Binding the ATP-cone domain of Helicobacter pylori ribonucleotide reductase: a minibinder, position by position

How does a small protein hold on to a surface that is greasy in the middle and charged at one edge? The target here is the ATP-cone domain of the alpha subunit of ribonucleoside-diphosphate reductase from Helicobacter pylori, an enzyme that makes the building blocks of DNA. The site is mostly helical. Target residues I59, V63, A77, F81, L82, L85 and V89 offer oil, and F75 adds an aromatic ring. Among them sit the polar N72, S74 and S78, and a nearby loop carries the acids D67 and D69. A binder must bury the oil without stranding polar groups, and must meet the acids with something that suits them.

Target sequence: ITVVKRNGRIEPLDITKIQKYTKDATDNLEGVSQSELEVDARLQFRDKITTEEIQQTLIKTAVDKIDIDTPNWSFVASRLFLYDLYHKVSG

Starting binder sequence: SEKKFLLKAIVGALEFLAIIIRKFDRLRKKLERRKREAEEEDDDEEEEEELKEMEKRIDKIMDEPVDILVGAIEKLIELLNQ

A model of the two together, with the target as the first chain:
Amino acid sequence: ITVVKRNGRIEPLDITKIQKYTKDATDNLEGVSQSELEVDARLQFRDKITTEEIQQTLIKTAVDKIDIDTPNWSFVASRLFLYDLYHKVSG
Amino acid sequence: SEKKFLLKAIVGALEFLAIIIRKFDRLRKKLERRKREAEEEDDDEEEEEELKEMEKRIDKIMDEPVDILVGAIEKLIELLNQ
Repeated sequence: ITVVKRNGRIEPLDITKIQKYTKDATDNLEGVSQSELEVDARLQFRDKITTEEIQQTLIKTAVDKIDIDTPNWSFVASRLFLYDLYHKVSG
Repeated sequence: SEKKFLLKAIVGALEFLAIIIRKFDRLRKKLERRKREAEEEDDDEEEEEELKEMEKRIDKIMDEPVDILVGAIEKLIELLNQ
């Protein structure tokens, strides 16, 4: 799977960059799993996915996991959304 | 162009807030159905108590993500007014 960057360049998907965000988003929360988030989101990735689509997929995946038994996914979803929002606002 | 981007960010945050609120509303409805089903079975008081505890947890847990998102929106509005 390749990723289309903001500048238009096409690069191989770098899992390490994704893991930085997912680790921070799931940190110190009971009932959520960094691995679960990454696996479920990656099932939705397509070749030539944009970095923006990756972020939106991670957010959507976390929202879809919010349930009675696992409500802390709401914190994960909000953290991921805010990370993306602040990067867009700051430049 | 900067103000246009800030407005898009505010709209996006409001839309996401609505998604979060709607998701919690669906969770409350799902919990209410399970509470009604447990009362009808009349065979598991332990499950009824667990569902009441989950209801309290869900109400408490929803407040924090909502407050954080509202705070982010307020900050974006402040930036727009500069």

The binder is a minibinder of 82 residues, and two of its helices face the target. Helix 1 lays F16 among I59, V63, A77 and F81, and sets K30 against D67 in a salt bridge. Helix 2 brings I61, E64 and P65 to the region around F75, and L69 to F81 and L82. Every structure and every effect described here is computed by a predictive model, and no experiment has confirmed any of it.

Q: Start on helix 1 of the binder, at A13, a small residue resting against the target's F81. What does one more bit of branched grease do here, in the substitution A13V?

A: Very little: predicted affinity is about unchanged, and the starting design remains the running best. V13 still touches F81 and now reaches L85 too, but elsewhere I61 loses F75 and L76 loses L85 and V89. Perhaps the added bulk buys contact in one place and gives it up in another.

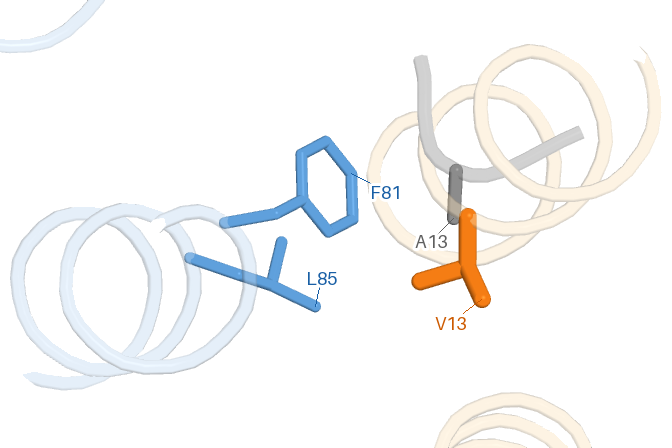
Close-up of A13V, with the old side chain in gray, the new one in orange and target residues F81 and L85 in blue. Dashes in these pictures mark polar contacts in a single prediction; the text goes by what most predictions agree on, which may be fewer bonds.

Q: Further along helix 1, K23 hydrogen-bonds to the backbone of the target's I66 and lies against its side chain. What if this flexible, charged residue becomes a large aromatic one, K23W?

A: The calculation disfavors it, and K23 stays. The model cannot settle W23 into a definite position against the target. A likely reason is that the ring has no positive charge and cannot stand in for lysine's hydrogen bond.

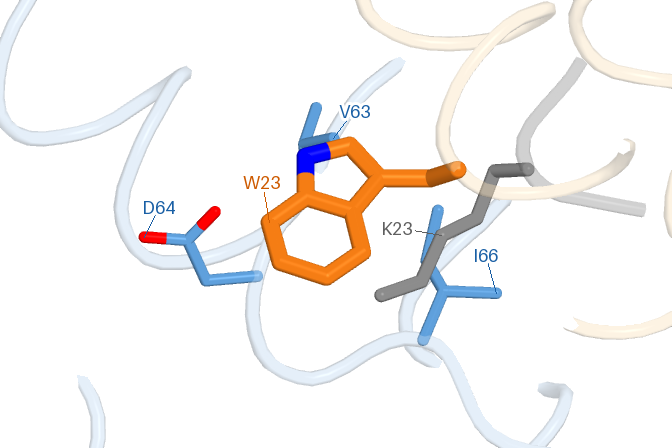
Close-up of K23W, with target residues V63, D64 and I66.

Q: Near the start of helix 1, L6 rests on the target's V89, at the far end of the site. Does it matter if leucine gives way to the longer, more flexible methionine, L6M?

A: Hardly. The design is about as likely to bind as before, by the model, and L6 is kept. M6 only grazes V89. Both side chains are hydrophobic and similar in size, which probably explains why the exchange costs so little.

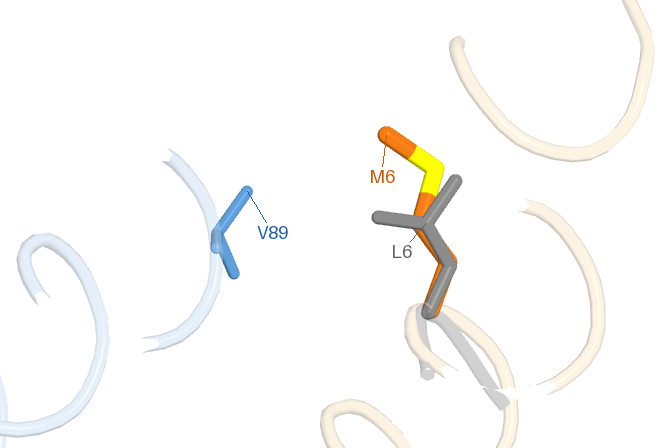
Close-up of L6M, with target residue V89.

Q: F16 is the binder's aromatic plug in the middle of helix 1, touching I59, V63, A77 and F81 of the target. How does a polar side chain fare in the same place, F16Q?

A: Predicted affinity falls, and the running best keeps its phenylalanine. Q16 finds no settled place among those residues. The inference is simple: an amide is poor company for a greasy pocket, and it fills less of it than a ring does.

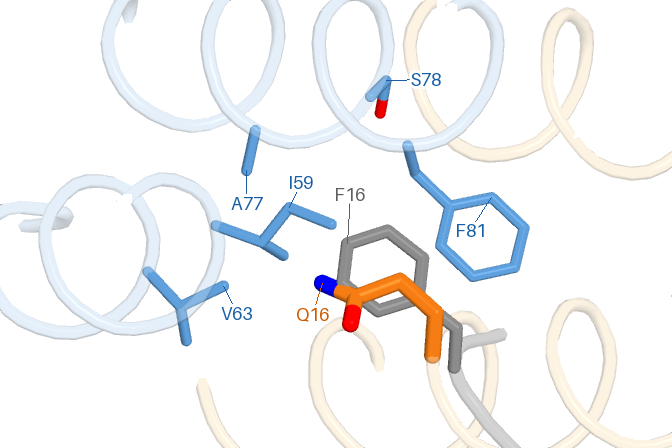
Close-up of F16Q, with target residues I59, V63, A77, S78 and F81.

Q: Now helix 2, where E64 lies against the target's F75. The substitution E64D keeps the negative charge but shortens the side chain by one carbon. Is the charge enough?

A: Not by this calculation, which disfavors the substitution, so E64 remains. D64 has no well-defined position, and the contact with F75 is no longer seen. The shorter side chain may simply not reach the ring as well.

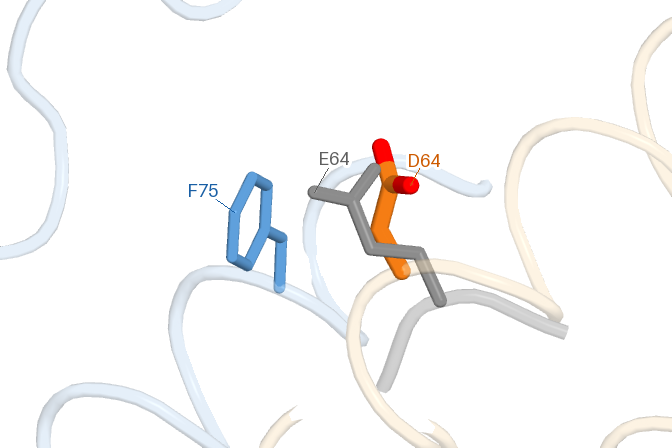
Close-up of E64D, with target residue F75.

Q: Take the same position the other way. E64Q keeps the length of the side chain and removes its charge. What becomes of the contact with F75?

A: The design is more likely to bind, by the model, and Q64 joins the running best. The contact with F75 persists. Elsewhere K23 gains V63 and L69 gains S78. A reasonable inference is that a neutral amide is easier than a full negative charge to bury beside an aromatic ring.

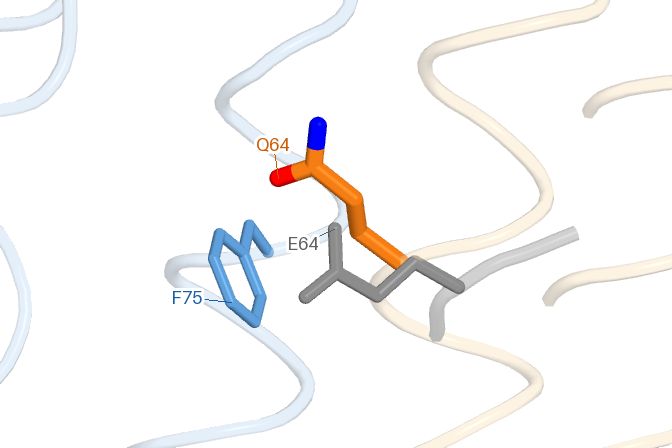
Close-up of E64Q, with target residue F75.

Q: One turn earlier on helix 2 is I61, which in the running best touches the target's P71 and N72. What happens when this greasy residue becomes a charged one, I61D?

A: Predicted affinity drops, and I61 is retained. D61 still meets P71 but loses N72, while F16 loses S78, K23 loses V63 and K30 loses I68. Burying a negative charge against a proline is probably costly, with little there to repay it.

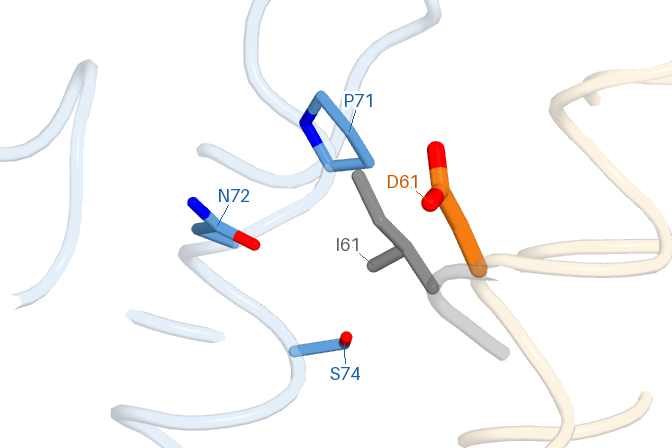
Close-up of I61D, with target residues P71, N72 and S74.

Q: Toward the end of helix 2, A72 comes just close enough to graze the target's L82 and Y86. Is there room for a large aromatic residue, A72Y?

A: The calculation disfavors it strongly, and the alanine stays. The model finds no settled position for Y72. The likeliest explanation is size: a small residue lets the helix lie close to the target here, and a bulky ring would push against it.

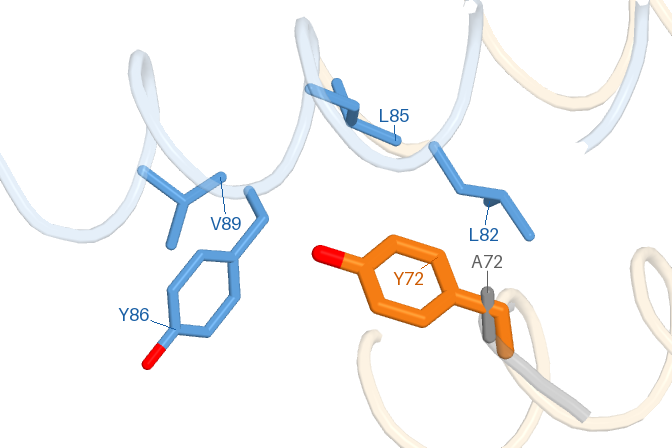
Close-up of A72Y, with target residues L82, L85, Y86 and V89.

Q: Return to I61, still touching P71 and N72. Suppose the replacement stays hydrophobic but is longer and unbranched, I61M. Does keeping the grease keep the binding?

A: No; the design becomes less likely to bind, by the model, and isoleucine holds its place. M61 keeps P71 but loses N72, and K23 loses V63. Perhaps a long, flexible side chain fits this spot less neatly than a compact one.

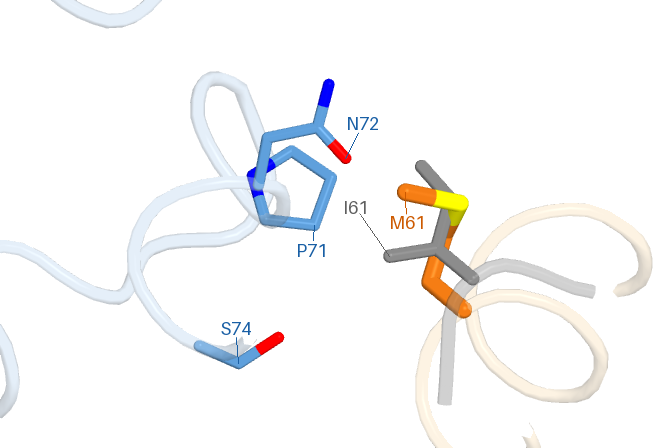
Close-up of I61M, with target residues P71, N72 and S74.

Q: K23 now touches both V63 and I66 of the target. Would a smaller aromatic ring than tryptophan suit it, as in K23F?

A: Predicted affinity falls sharply, and K23 stays in the running best. F23, like W23 before it, has no clear position. With two aromatic residues disfavored, the shared inference is that this spot, close to the acidic D64 and D67, suits a flexible positive side chain better than a ring.

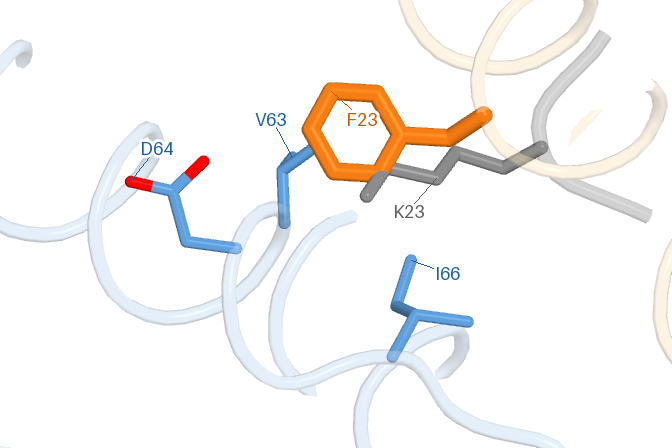
Close-up of K23F, with target residues V63, D64 and I66.

Q: L69 on helix 2 sits against S78, F81 and L82 of the target. Methionine is also hydrophobic and about as large. Can it take over, in L69M?

A: By the model, the design is far less likely to bind, and L69 is kept. M69 does not settle against any of those residues. Leucine's compact, branched shape may fill the space better than a straight, flexible chain.

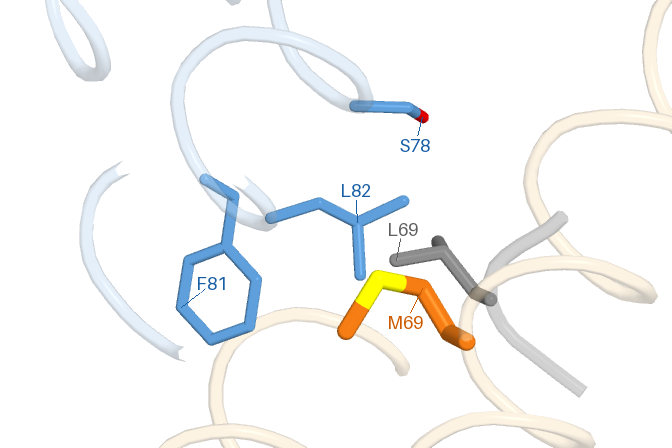
Close-up of L69M, with target residues S78, F81 and L82.

Q: L6 accepted methionine with little change. In the running best it only grazes V89. What about the much larger tryptophan, L6W?

A: This round brings a large fall in predicted affinity, and leucine remains. W6 has no dependable position on the target. Since methionine was tolerated, the trouble is probably the bulk of the ring system rather than any change in polarity.

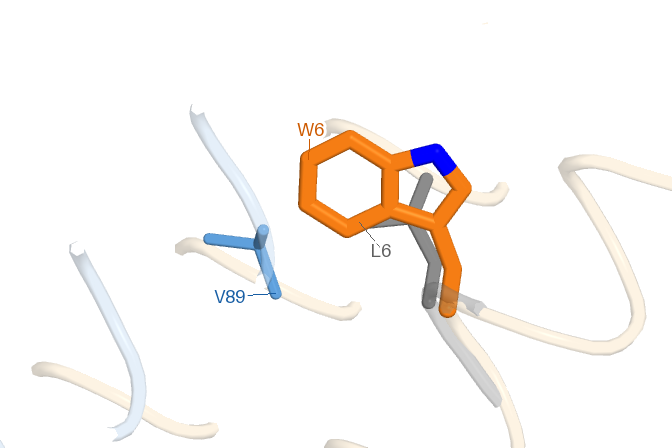
Close-up of L6W, with target residue V89.

Q: E53, early in helix 2, has no steady contact with the target. E53G strips away its side chain altogether. Does a residue that touches nothing still count?

A: The calculation is nearly indifferent, and the running best keeps E53. G53 has no steady contact either, although L31 loses I68. The small effect fits a side chain that was not working at the interface. Glycine often loosens helices, but no clear penalty appears here.

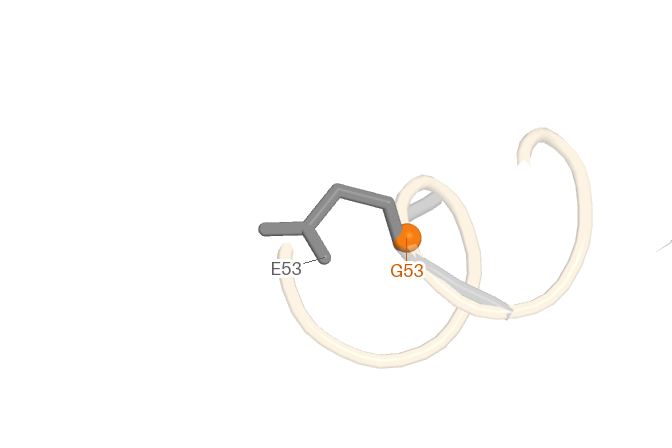
Close-up of E53G, with no target residue near enough to be drawn.

Q: I61 again, against P71 and N72. Threonine is branched like isoleucine, but smaller, and it carries a hydroxyl. What does I61T do?

A: Predicted affinity rises by a large margin, and T61 enters the running best. The contacts themselves are the same, P71 and N72, so they do not explain the gain. One inference fits all three replacements: this spot suits a compact, uncharged side chain, and tolerates some polarity beside N72.

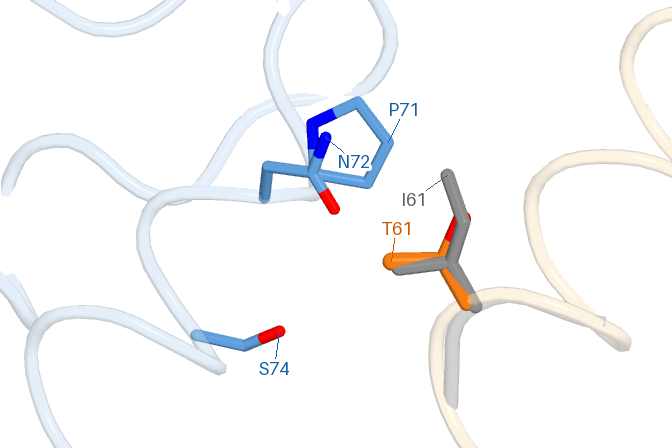
Close-up of I61T, with target residues P71, N72 and S74.

Q: At L69, touching S78, F81 and L82, try a residue that is branched but one carbon shorter, L69V. Is the branch what matters, or the reach?

A: The substitution is strongly disfavored by the calculation, and L69 stays. V69 merely brushes S78 and misses F81 and L82, while F16 loses V63. The shorter side chain probably falls short of the greasy residues that leucine reaches.

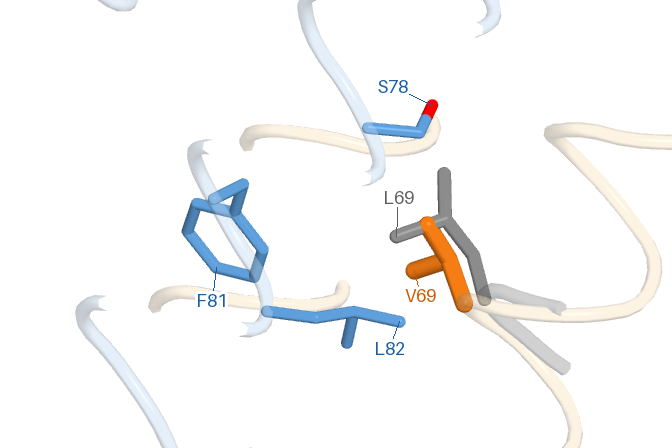
Close-up of L69V, with target residues S78, F81 and L82.

Q: K30 on helix 1 forms a salt bridge with the target's D67. Arginine carries the same positive charge on a broader head. Does K30R improve the pairing?

A: It makes no real difference to predicted affinity, and lysine is kept. R30 forms a salt bridge with D67 just as K30 does. With charge and partner both preserved, a near-tie is what one might expect.

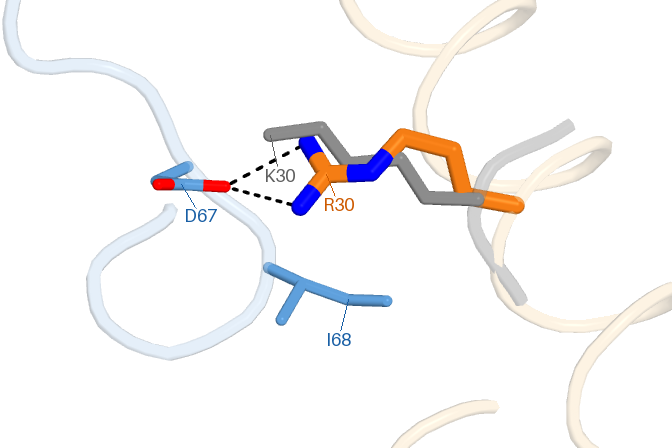
Close-up of K30R, with target residues D67 and I68.

Q: One more candidate for L69, which still touches S78, F81 and L82. Glutamine is long enough to reach them, but polar. How does L69Q fare?

A: Binding becomes far less likely, by the model, so L69 remains. Q69 holds only F81. L6 gains V89 and L76 gains L85, but K23 loses V63, L31 loses I68 and T61 loses N72. A polar amide likely makes a poor replacement for grease between F81 and L82.

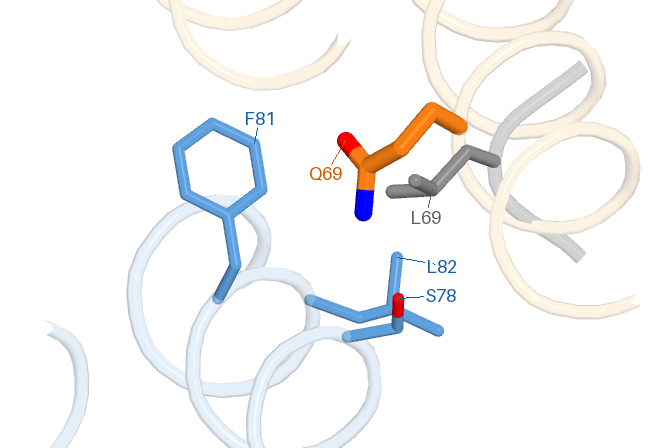
Close-up of L69Q, with target residues S78, F81 and L82.

Q: P65 lies within helix 2, against S74 and F75 of the target. Proline's side chain has no group that can hydrogen-bond; threonine's has. What does P65T change?

A: The calculation favors it, and T65 joins the running best. T65 touches S74 and hydrogen-bonds to it, though it gives up F75. Around it, A9 gains L85 and T61 trades N72 for F75, while K23 loses V63 and I68 loses S78. The new hydrogen bond to a polar serine is a plausible source of the gain.

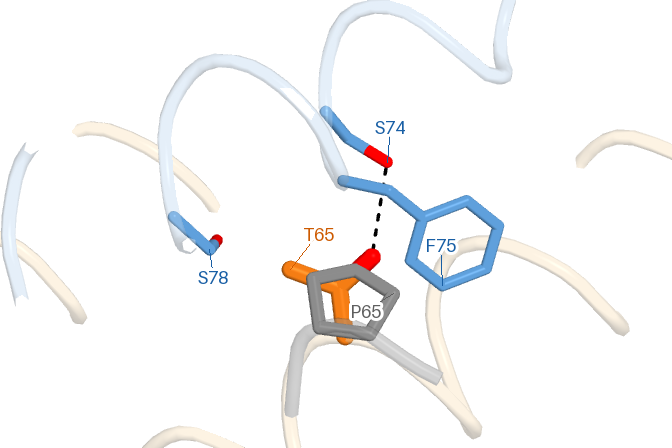
Close-up of P65T, with target residues S74, F75 and S78.

Q: With T65 in place, K30 touches I68 as well as holding its salt bridge with D67. Does the new setting change the verdict on K30R?

A: Again there is next to no change in predicted affinity, and K30 stays. R30 keeps both the salt bridge and the contact with I68. The positive charge seems to be what matters here, more than which residue carries it.

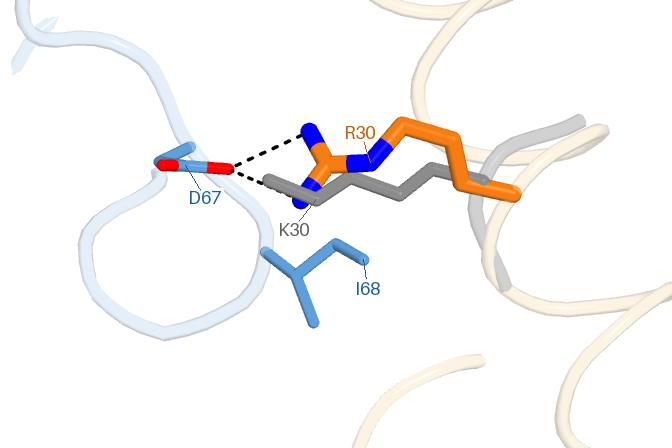
Close-up of K30R in the binder that carries T65, with target residues D67 and I68.

The overall best is therefore the design with three substitutions, E64Q, I61T and P65T, all on helix 2. By the model it is far more likely to bind than the starting design.

Final binder sequence: SEKKFLLKAIVGALEFLAIIIRKFDRLRKKLERRKREAEEEDDDEEEEEELKEMEKRIDKTMDQTVDILVGAIEKLIELLNQ

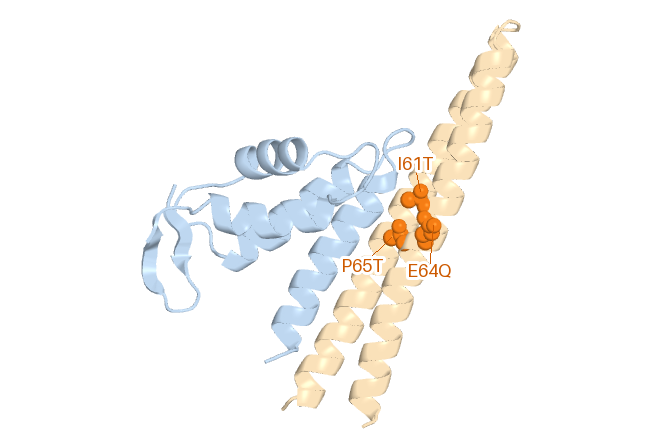
The whole final complex, with the target in pale blue, the binder in pale orange and the side chains that differ from the start as orange spheres.

So what does this target want from a binder? In the middle of the site, the predictions favor well-fitted grease. L69 should stay leucine, since methionine, valine and glutamine are all strongly disfavored, and F16 is better aromatic than polar among I59, V63, A77 and F81. Where the helices run close to the target, they favor restraint: A72 has no room for tyrosine, L6 accepts methionine but not tryptophan, and A13 gains nothing clear from valine.

Around P71, S74 and F75, they favor compact or neutral polar side chains: threonine at 61, glutamine at 64 and threonine at 65. The hydrogen bond from T65 to S74 offers a reason for one of these gains, while the contacts leave the large gain at 61 unexplained. Aspartate is disfavored at both 61 and 64.

At the acidic edge, they favor positive charge. K30 or an arginine there pairs with D67, and lysine at 23 is preferred to either aromatic ring tried. What to avoid, then, is bulk where the fit is close, polar groups in the greasy center, and negative charge beside P71 and F75. All of this is what the model expects, and only an experiment can show whether the binder binds.